The target is a DUF4253 domain-containing protein from Paenibacillus.

Target sequence: MQKLLHEINNQFELEGDSGAAPIVSLELFFDGNEEESSIGCNLLNHPGIDVFYETLKRTKQLIEVQDIFVEIYEVEENGWPFSERIYILSTLHQDELMDRLRVLEPSDIEEGYQFGEPKAAPLLEAGMKVYSVWWD

Starting minibinder: SIELLRAQLYKTKKLAKRAKEYTHYFGEEWRLAEANGSPMAAAFFKEFQKQKRKHSHLQVKIVQFEEMIAALQ

In silico complex, binder last:
């Protein structure tokens, strides 16, 4: 968790007054994370933190996927930072992404960053699009 | 477990509170943009609608979590 909090703080400094939320790697968010409510918190039948990580990791391994980031909603004093949204950088069609993520029961998927591109965001490789996937 | 449900309820309430705050914020920005003839009015209205819908969905989830917790006590 110290690496995760360090990266989050670095991104707060990088973004400054832009207001963009931190976007962290799957590994930073999920390695050592045992807090099942830290993502998908509003799912009545929560699939579990391991199912989240394995599903997203498997999706990230596709050649059509450049990367997957976890958007940090809030850092809590005595808990794992929690998230309601991820970003997928991919050439895959939106309906195929939703099909691959169905076990996680996302509420919706939409192309683009929520409030513009964060400074922490990588340059898109040729043909890649950004997809926002969230739980509400 | 009841501990997981309580943690989910807590976080869901935080999400709902912020969605309500954003509903108010984007609603006001939309009304100001309409009054000033700003081209941003449509974008603000779209965000207002999204936040209002999000808040409504989360309120339903809060009730459902409270019922599940009560059933376990």
């Amino acid at each position: 968790m110290q690496k995760l909090l360090h990266e989050i703080n670095n991104q707060f400094e990088l973004e400054g007054d832009s207001g963009a939320a931190p976007i962290v790697s799957l590994e930073l968010f999920f390695d050592g994370n045992e807090e099942e409510s830290s993502i998908g918190c509003n799912l009545l039948n929560h699939p579990g933190i391991d199912v989240f990580y394995e599903t997203l990791k498997r999706t990230k391994q596709l050649i059509e996927v450049q990367d997957i980031f976890v958007e940090i909603y809030e850092v809590e004093e005595n808990g794992w930072p929690f998230s309601e949204r991820i970003y997928i950088l991919s050439t895959l069609h939106q309906d195929e992404l939703m099909d691959r993520l169905r076990v996680l029961e996302p509420s919706d998927i939409e192309e683009g960053y929520q409030f513009g591109e964060p400074k922490a965001a990588p340059l898109l490789e040729a043909g890649m699009k950004v997809y926002s996937v969230w739980w509400d | 477990s009841i501990e997981l449900l309580r943690a989910q309820l807590y976080k869901t309430k935080k999400l709902a509170k912020r969605a309500k705050e954003y509903t108010h914020y984007f609603g006001e920005e939309w009304r100001l943009a309409e009054a000033n003839g700003s081209p941003m009015a449509a974008a603000f209205f779209k965000e207002f609608q999204k936040q209002k819908r999000k808040h409504s969905h989360l309120q339903v989830k809060i009730v459902q979590f409270e019922e599940m917790i009560a059933a376990l006590q």

Every structure and every effect on binding described here comes from computation, not from experiment.

## Variant 1: T12 and K14

The changes are T12->Y and K14->M, in binder helix 1. T12 only grazes target C41 and N42, while K14 has salt bridges to target E74 and E76 and a backbone hydrogen bond to Y73. Carrying both, the binder is predicted to attach far less firmly. No reliable pose emerges, so lost charge pairing and an oversized tyrosine are only suspects.

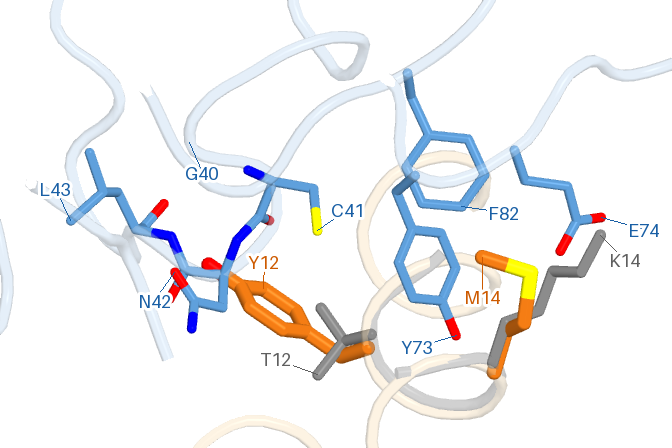
K14->M and T12->Y overlaid on the earlier pose near target C41, N42 and E74, with old side chains gray, new ones orange and target residues blue. Dashes in these pictures mark polar contacts in a single prediction; the discussion ignores those that don't recur across predictions.

## Variant 2: K54 and F65

Helix 2 gets K54->H and F65->W. K54 pairs with target E84 and rests on D136, near the like-charged R85; F65 lies against target N42 and L44. My read of the prediction: probably a large loss in affinity. W65 keeps the same partners, and H54 contacts target W134 and D136 but not E84. Binder L58 and Q64 lose their packing, suggesting the helix sits less snugly.

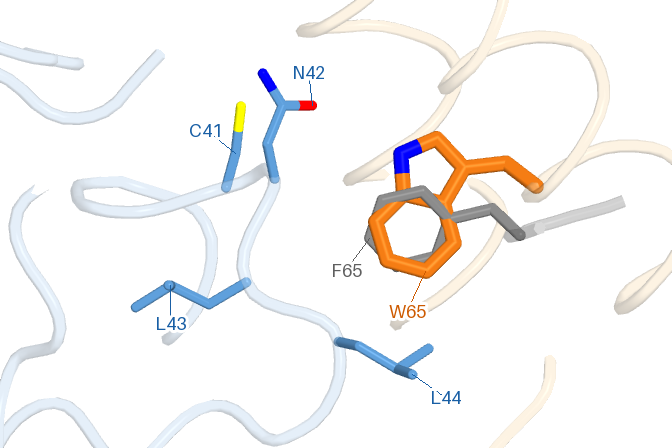
F65->W beside target N42 and L44.

## Variant 3: A7, L15 and K54

This one combines A7->S, L15->F and K54->M. A7 brushes target S37, L15 sits against target C41, Y73, F82 and E84, and K54 bridges to that same E84. The computed verdict is about neutral, so the starting design stays. S7 hydrogen-bonds to target S37, F15 keeps leucine's partners, and M54 rests on target D136. The bridge from position 54 seems dispensable here, though gains elsewhere could mask its loss.

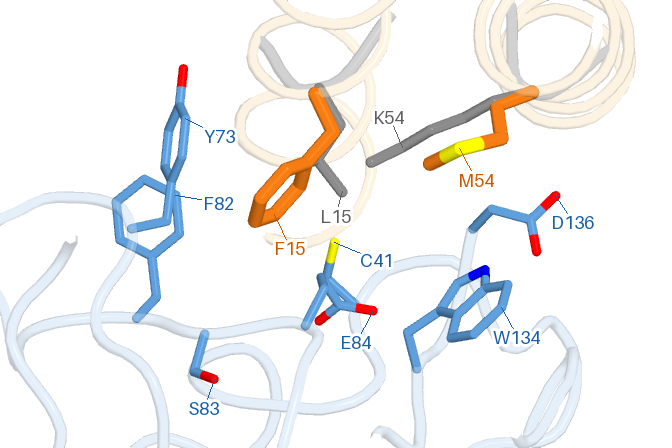
L15->F and K54->M with target Y73, F82, E84 and D136.

## Variant 4: K14, L15 and R18

K14->R, L15->G and R18->L alter neighbors that all touch target Y73. K14 and R18 also pair with target E74, and L15 covers target F82. The calculations indicate that this strongly disfavors complex formation, and they give no dependable pose. Glycine removes packing and tends to destabilize helices, while leucine removes a charge; either could contribute.

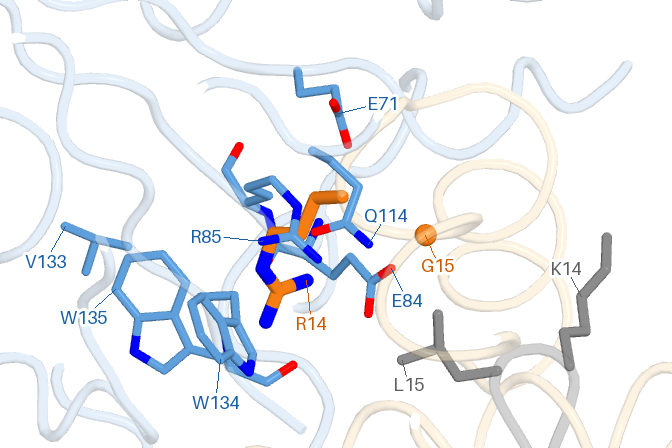
K14->R and L15->G overlaid on the earlier pose, with target E84, R85 and W134.

## Variant 5: A7 and Q64

Next come A7->N, at the edge of target S37, and Q64->L, against target L44. Introducing them is expected to leave binding about the same, and neither is kept. N7 only skims target E35 and S37, and L64 packs where glutamine did, so the interface apparently gains little.

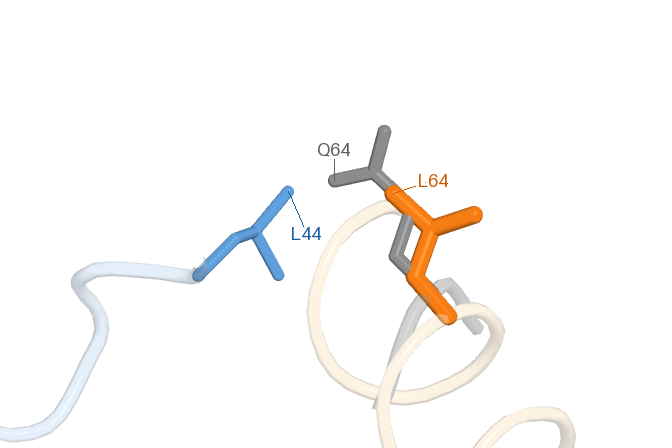
Q64->L beside target L44.

## Variant 6: L4, K11 and K54

The changes are L4->F, K11->H and K54->G. L4 lies on target E36 and S37. K11 pairs with target E35, hydrogen-bonds to S37 and lies along C41 and F82, while K54 bridges to target E84. With these, the binder is predicted to hold far less firmly. F4 adds target H46 and H11 keeps lysine's packing, but both salt bridges vanish. That loss, plus glycine in a helix, plausibly outweighs the new contact.

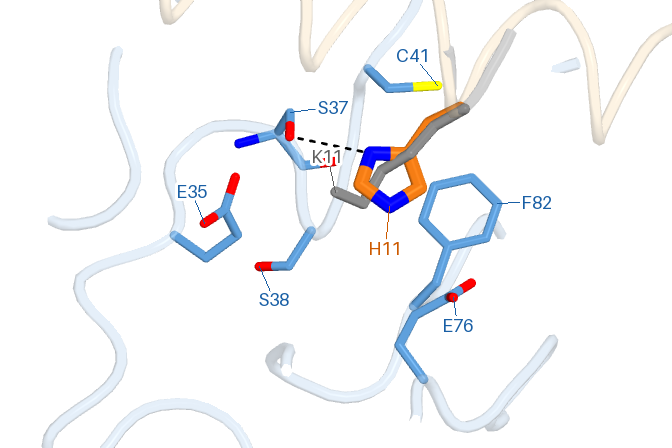
K11->H among target E35, S37, C41 and F82.

## Variant 7: Q8 and H57

Here Q8->H comes with H57->N. Q8 hydrogen-bonds to the target backbone at C41 and L43, while H57 hardly reaches target D136. I read the model as a probable gain in affinity, and this becomes the working design. H8 keeps the bond to target C41, adds one to E36, and nestles against E36, S37, C41 and H46. N57 remains marginal, so the compact, hydrogen-bonding ring at position 8 is the likelier cause, though it isn't tested alone.

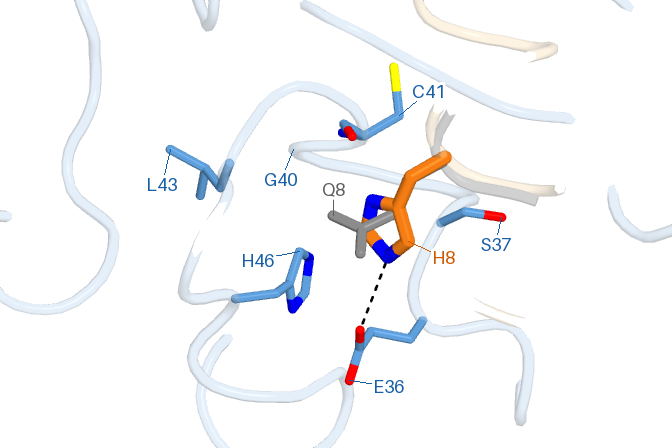
Q8->H among target E36, S37, C41 and H46.

## Variant 8: K14, R18 and F65

This variant carries K14->Y, R18->Q and F65->V. K14 pairs with target E74 and E76 and lies on Y73 and F82, R18 holds target Y73, and F65 covers target N42 and L44. The modelled verdict is a large loss. Without a trustworthy pose, I can only infer that shedding two positive charges and shrinking a hydrophobic contact is too costly.

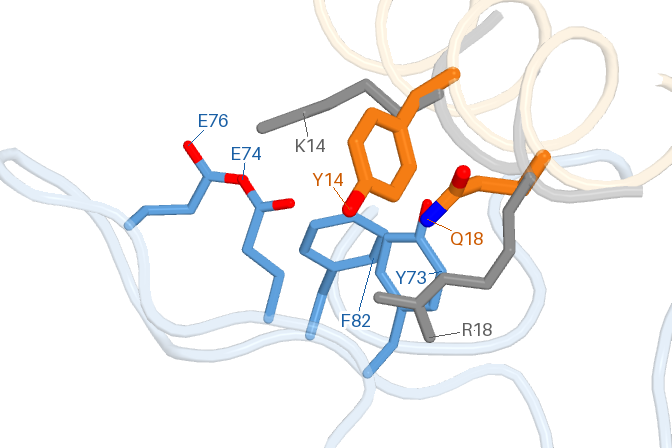
K14->Y and R18->Q overlaid on the earlier pose near target Y73, E74 and E76.

## Variant 9: K11 and K14

K11->N and K14->I replace the lysines that reach target E35 and the E74/E76 pair, respectively. The calculations indicate that this disfavors complex formation. N11 still hydrogen-bonds to target S37 and contacts C41 and F82, but I14 touches only F82. Neutral side chains seem a poor match for this acidic surface, even though binder R18 regains a bridge to target E74.

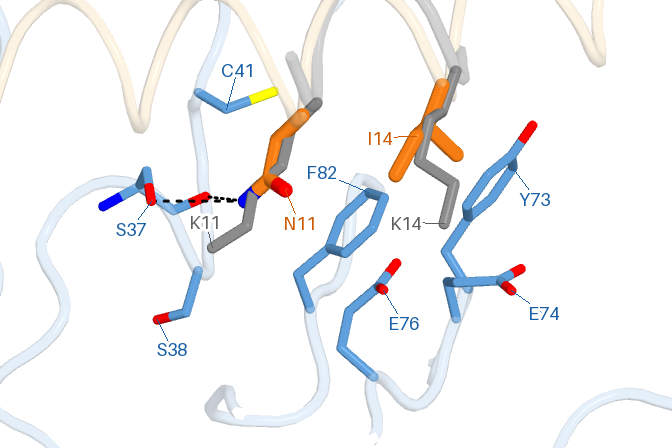
K11->N and K14->I with target S37, E74, E76 and F82.

## Variant 10: A7, Y10 and T12

A7->R, Y10->R and T12->V change residues with only glancing contacts: to target S37, E76 and C41/N42, respectively. Introducing them is predicted to raise binding, and all three join the working design. R7 bridges to target E35, R10 bridges to target E76, and V12 settles against target C41 and N42. Binder K11 switches its bridge from E35 to E76. Better charge matching and closer packing probably both help, but their shares can't be separated.

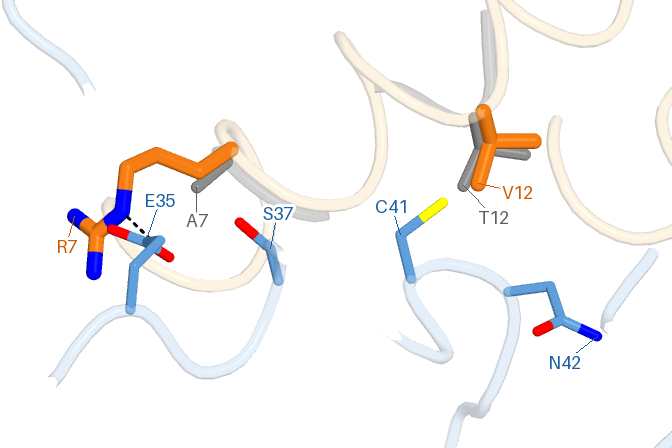
T12->V and A7->R with target E35, S37, C41 and N42.

## Variant 11: K11, E47 and L58

The changes are K11->M, E47->Y and L58->N. K11 now bonds to target S37 and E76, E47 hydrogen-bonds to target Q114, and L58 leans on target D136. Carrying these, the binder is expected to attach much less firmly. M11 still lies on target C41 and F82 but makes neither polar contact, while Y47 and N58 scarcely reach their partners. The losses likely add up across both helices.

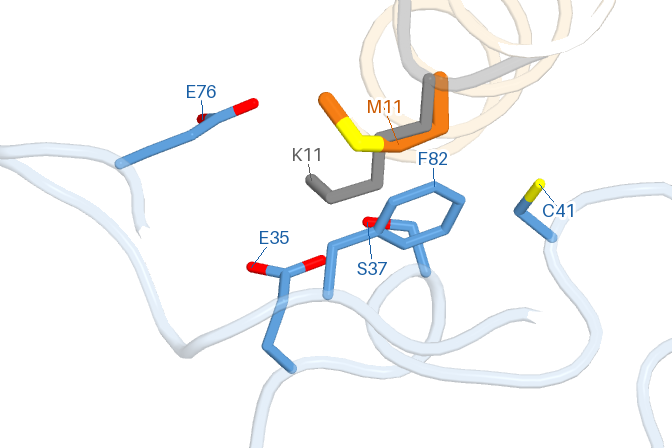
K11->M near target S37, C41, E76 and F82.

## Variant 12: R7 and K54

Now take R7->Q and K54->N. R7 pairs with target E35, and K54 with target E84 and D136. My read of the calculation: probably a loss in affinity. Q7 makes only faint contact, and N54 touches target W134 and D136 without any salt bridge. Binder K11 picks up target E35 again, apparently too little to replace the missing charges.

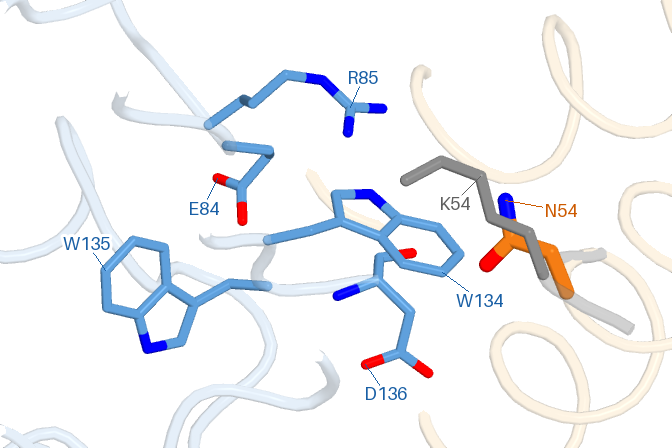
K54->N near target E84, W134 and D136.

## Variant 13: R18, Y22 and E47

This combines R18->N, Y22->A and E47->F. R18 hydrogen-bonds to and rests on target Y73, Y22 meets target F115, and E47 bonds to target Q114. The predicted verdict is a loss. F47 reaches target F115, but A22 has no stable contact and N18 nearly lets go of target Y73. Binder K46 also loses its bridge to target E110, so the new aromatic contact seems insufficient compensation.

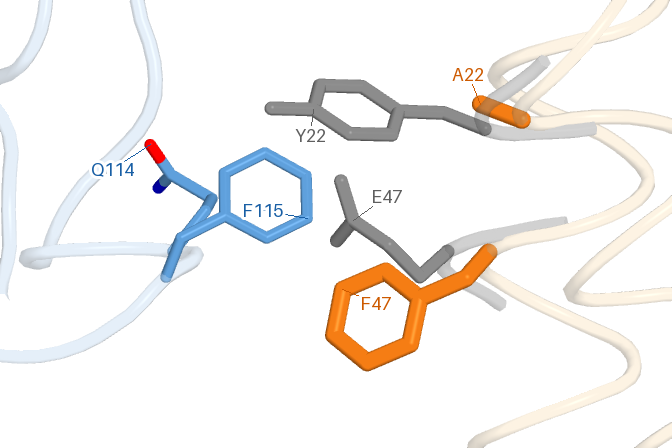
E47->F and Y22->A beside target Q114 and F115.

## Variant 14: N36, L58 and M68

The binder receives N36->D, L58->F and M68->A. N36 has no lasting target contact, L58 rests on target D136, and M68 on target L44. The calculations indicate that this favors complex formation, so all three enter the working design. F58 stays on target D136, now joined by binder N57, and R18 gains a bridge to target E84. Binder D36 remains out of contact, and A68 mostly releases target L44. These contacts don't clearly explain the gain.

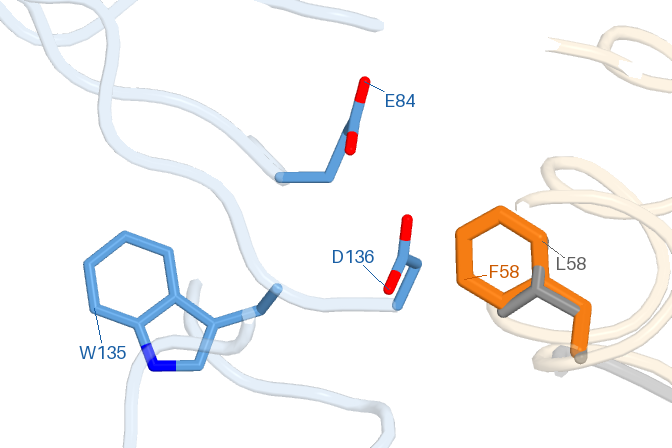
L58->F with target E84, W135 and D136.

## Variant 15: K11, V12 and K14

Here the changes are K11->Y, V12->L and K14->Y. Both lysines pair with target E76, K14 also with E74, and V12 fits against target C41 and N42. Introducing them is predicted to lower binding sharply. The tyrosines touch the glutamates but cannot form salt bridges, and L12 keeps only target C41. Binder R18 trades target Y73 and E84 for E74, suggesting that added bulk disturbs the fit as well.

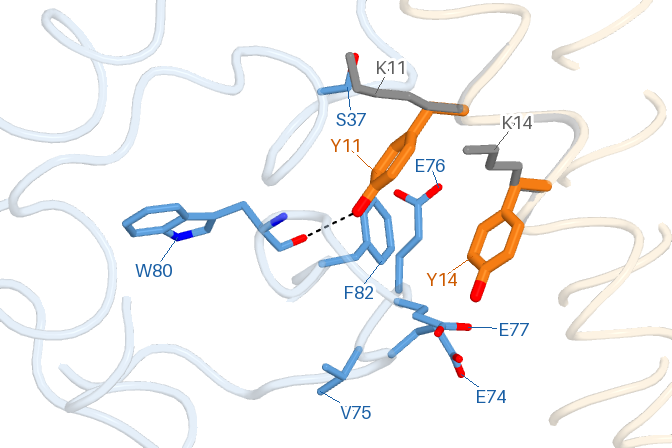
K11->Y and K14->Y near target E74, E76 and F82, with the old binder overlaid on the new pose.

## Variant 16: L4 and K61

L4->F and K61->Q change residues resting on target E36 and N42, respectively. With both, the binder is modelled as attaching far less firmly. Each keeps its partner, and Q61 adds a hydrogen bond to the backbone of target D136, so local contacts don't explain the drop. The cause may be indirect: R10 loses its bridge to target E76, and K14 its packing against target Y73 and F82.

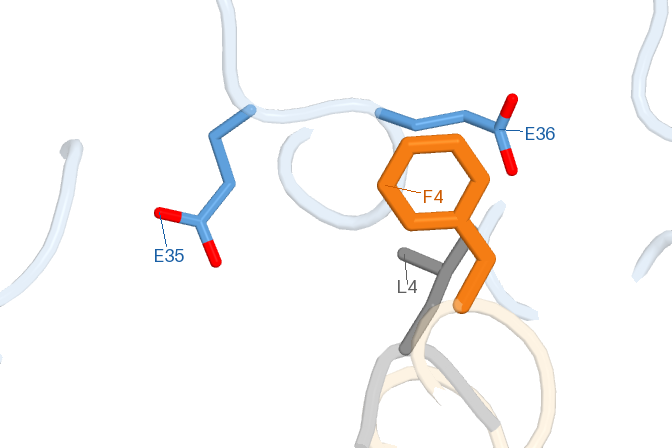
L4->F beside target E35 and E36.

## What the target wants

The best design is variant 14, predicted to bind far better than the start. It carries A7->R, Q8->H, Y10->R, T12->V, N36->D, H57->N, L58->F and M68->A.

Final sequence: SIELLRRHLRKVKKLAKRAKEYTHYFGEEWRLAEADGSPMAAAFFKEFQKQKRKHSNFQVKIVQFEEAIAALQ

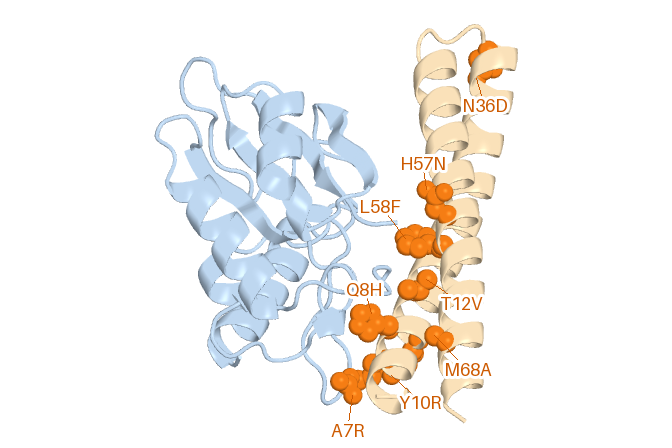
The final complex, with the target pale blue, the binder pale orange and side chains that differ from the start as orange spheres.

The predictions favor long, positive side chains at binder positions 7, 10, 11, 14 and 18, facing target E35, E74, E76 and E84. The stems of K11, K14 and R18 also cover target Y73 and F82. Between them, the preferred residues are histidine at 8, a small hydrophobe such as valine at 12, and leucine or possibly phenylalanine at 15.

On helix 2, the favored design pairs K46 and K50 with target E110, and E47 with target Q114. It keeps a long side chain at 54, lysine or perhaps methionine, and sets F58 against target D136 and F65 against target N42 and L44.

The predictions argue most consistently against replacing binder K11, K14 or R18. Glycine within the contact helices, phenylalanine at 4, and tryptophan or valine at 65 also appear only in variants that fare much worse. Since every variant combines changes, treat these single-position preferences as inferences.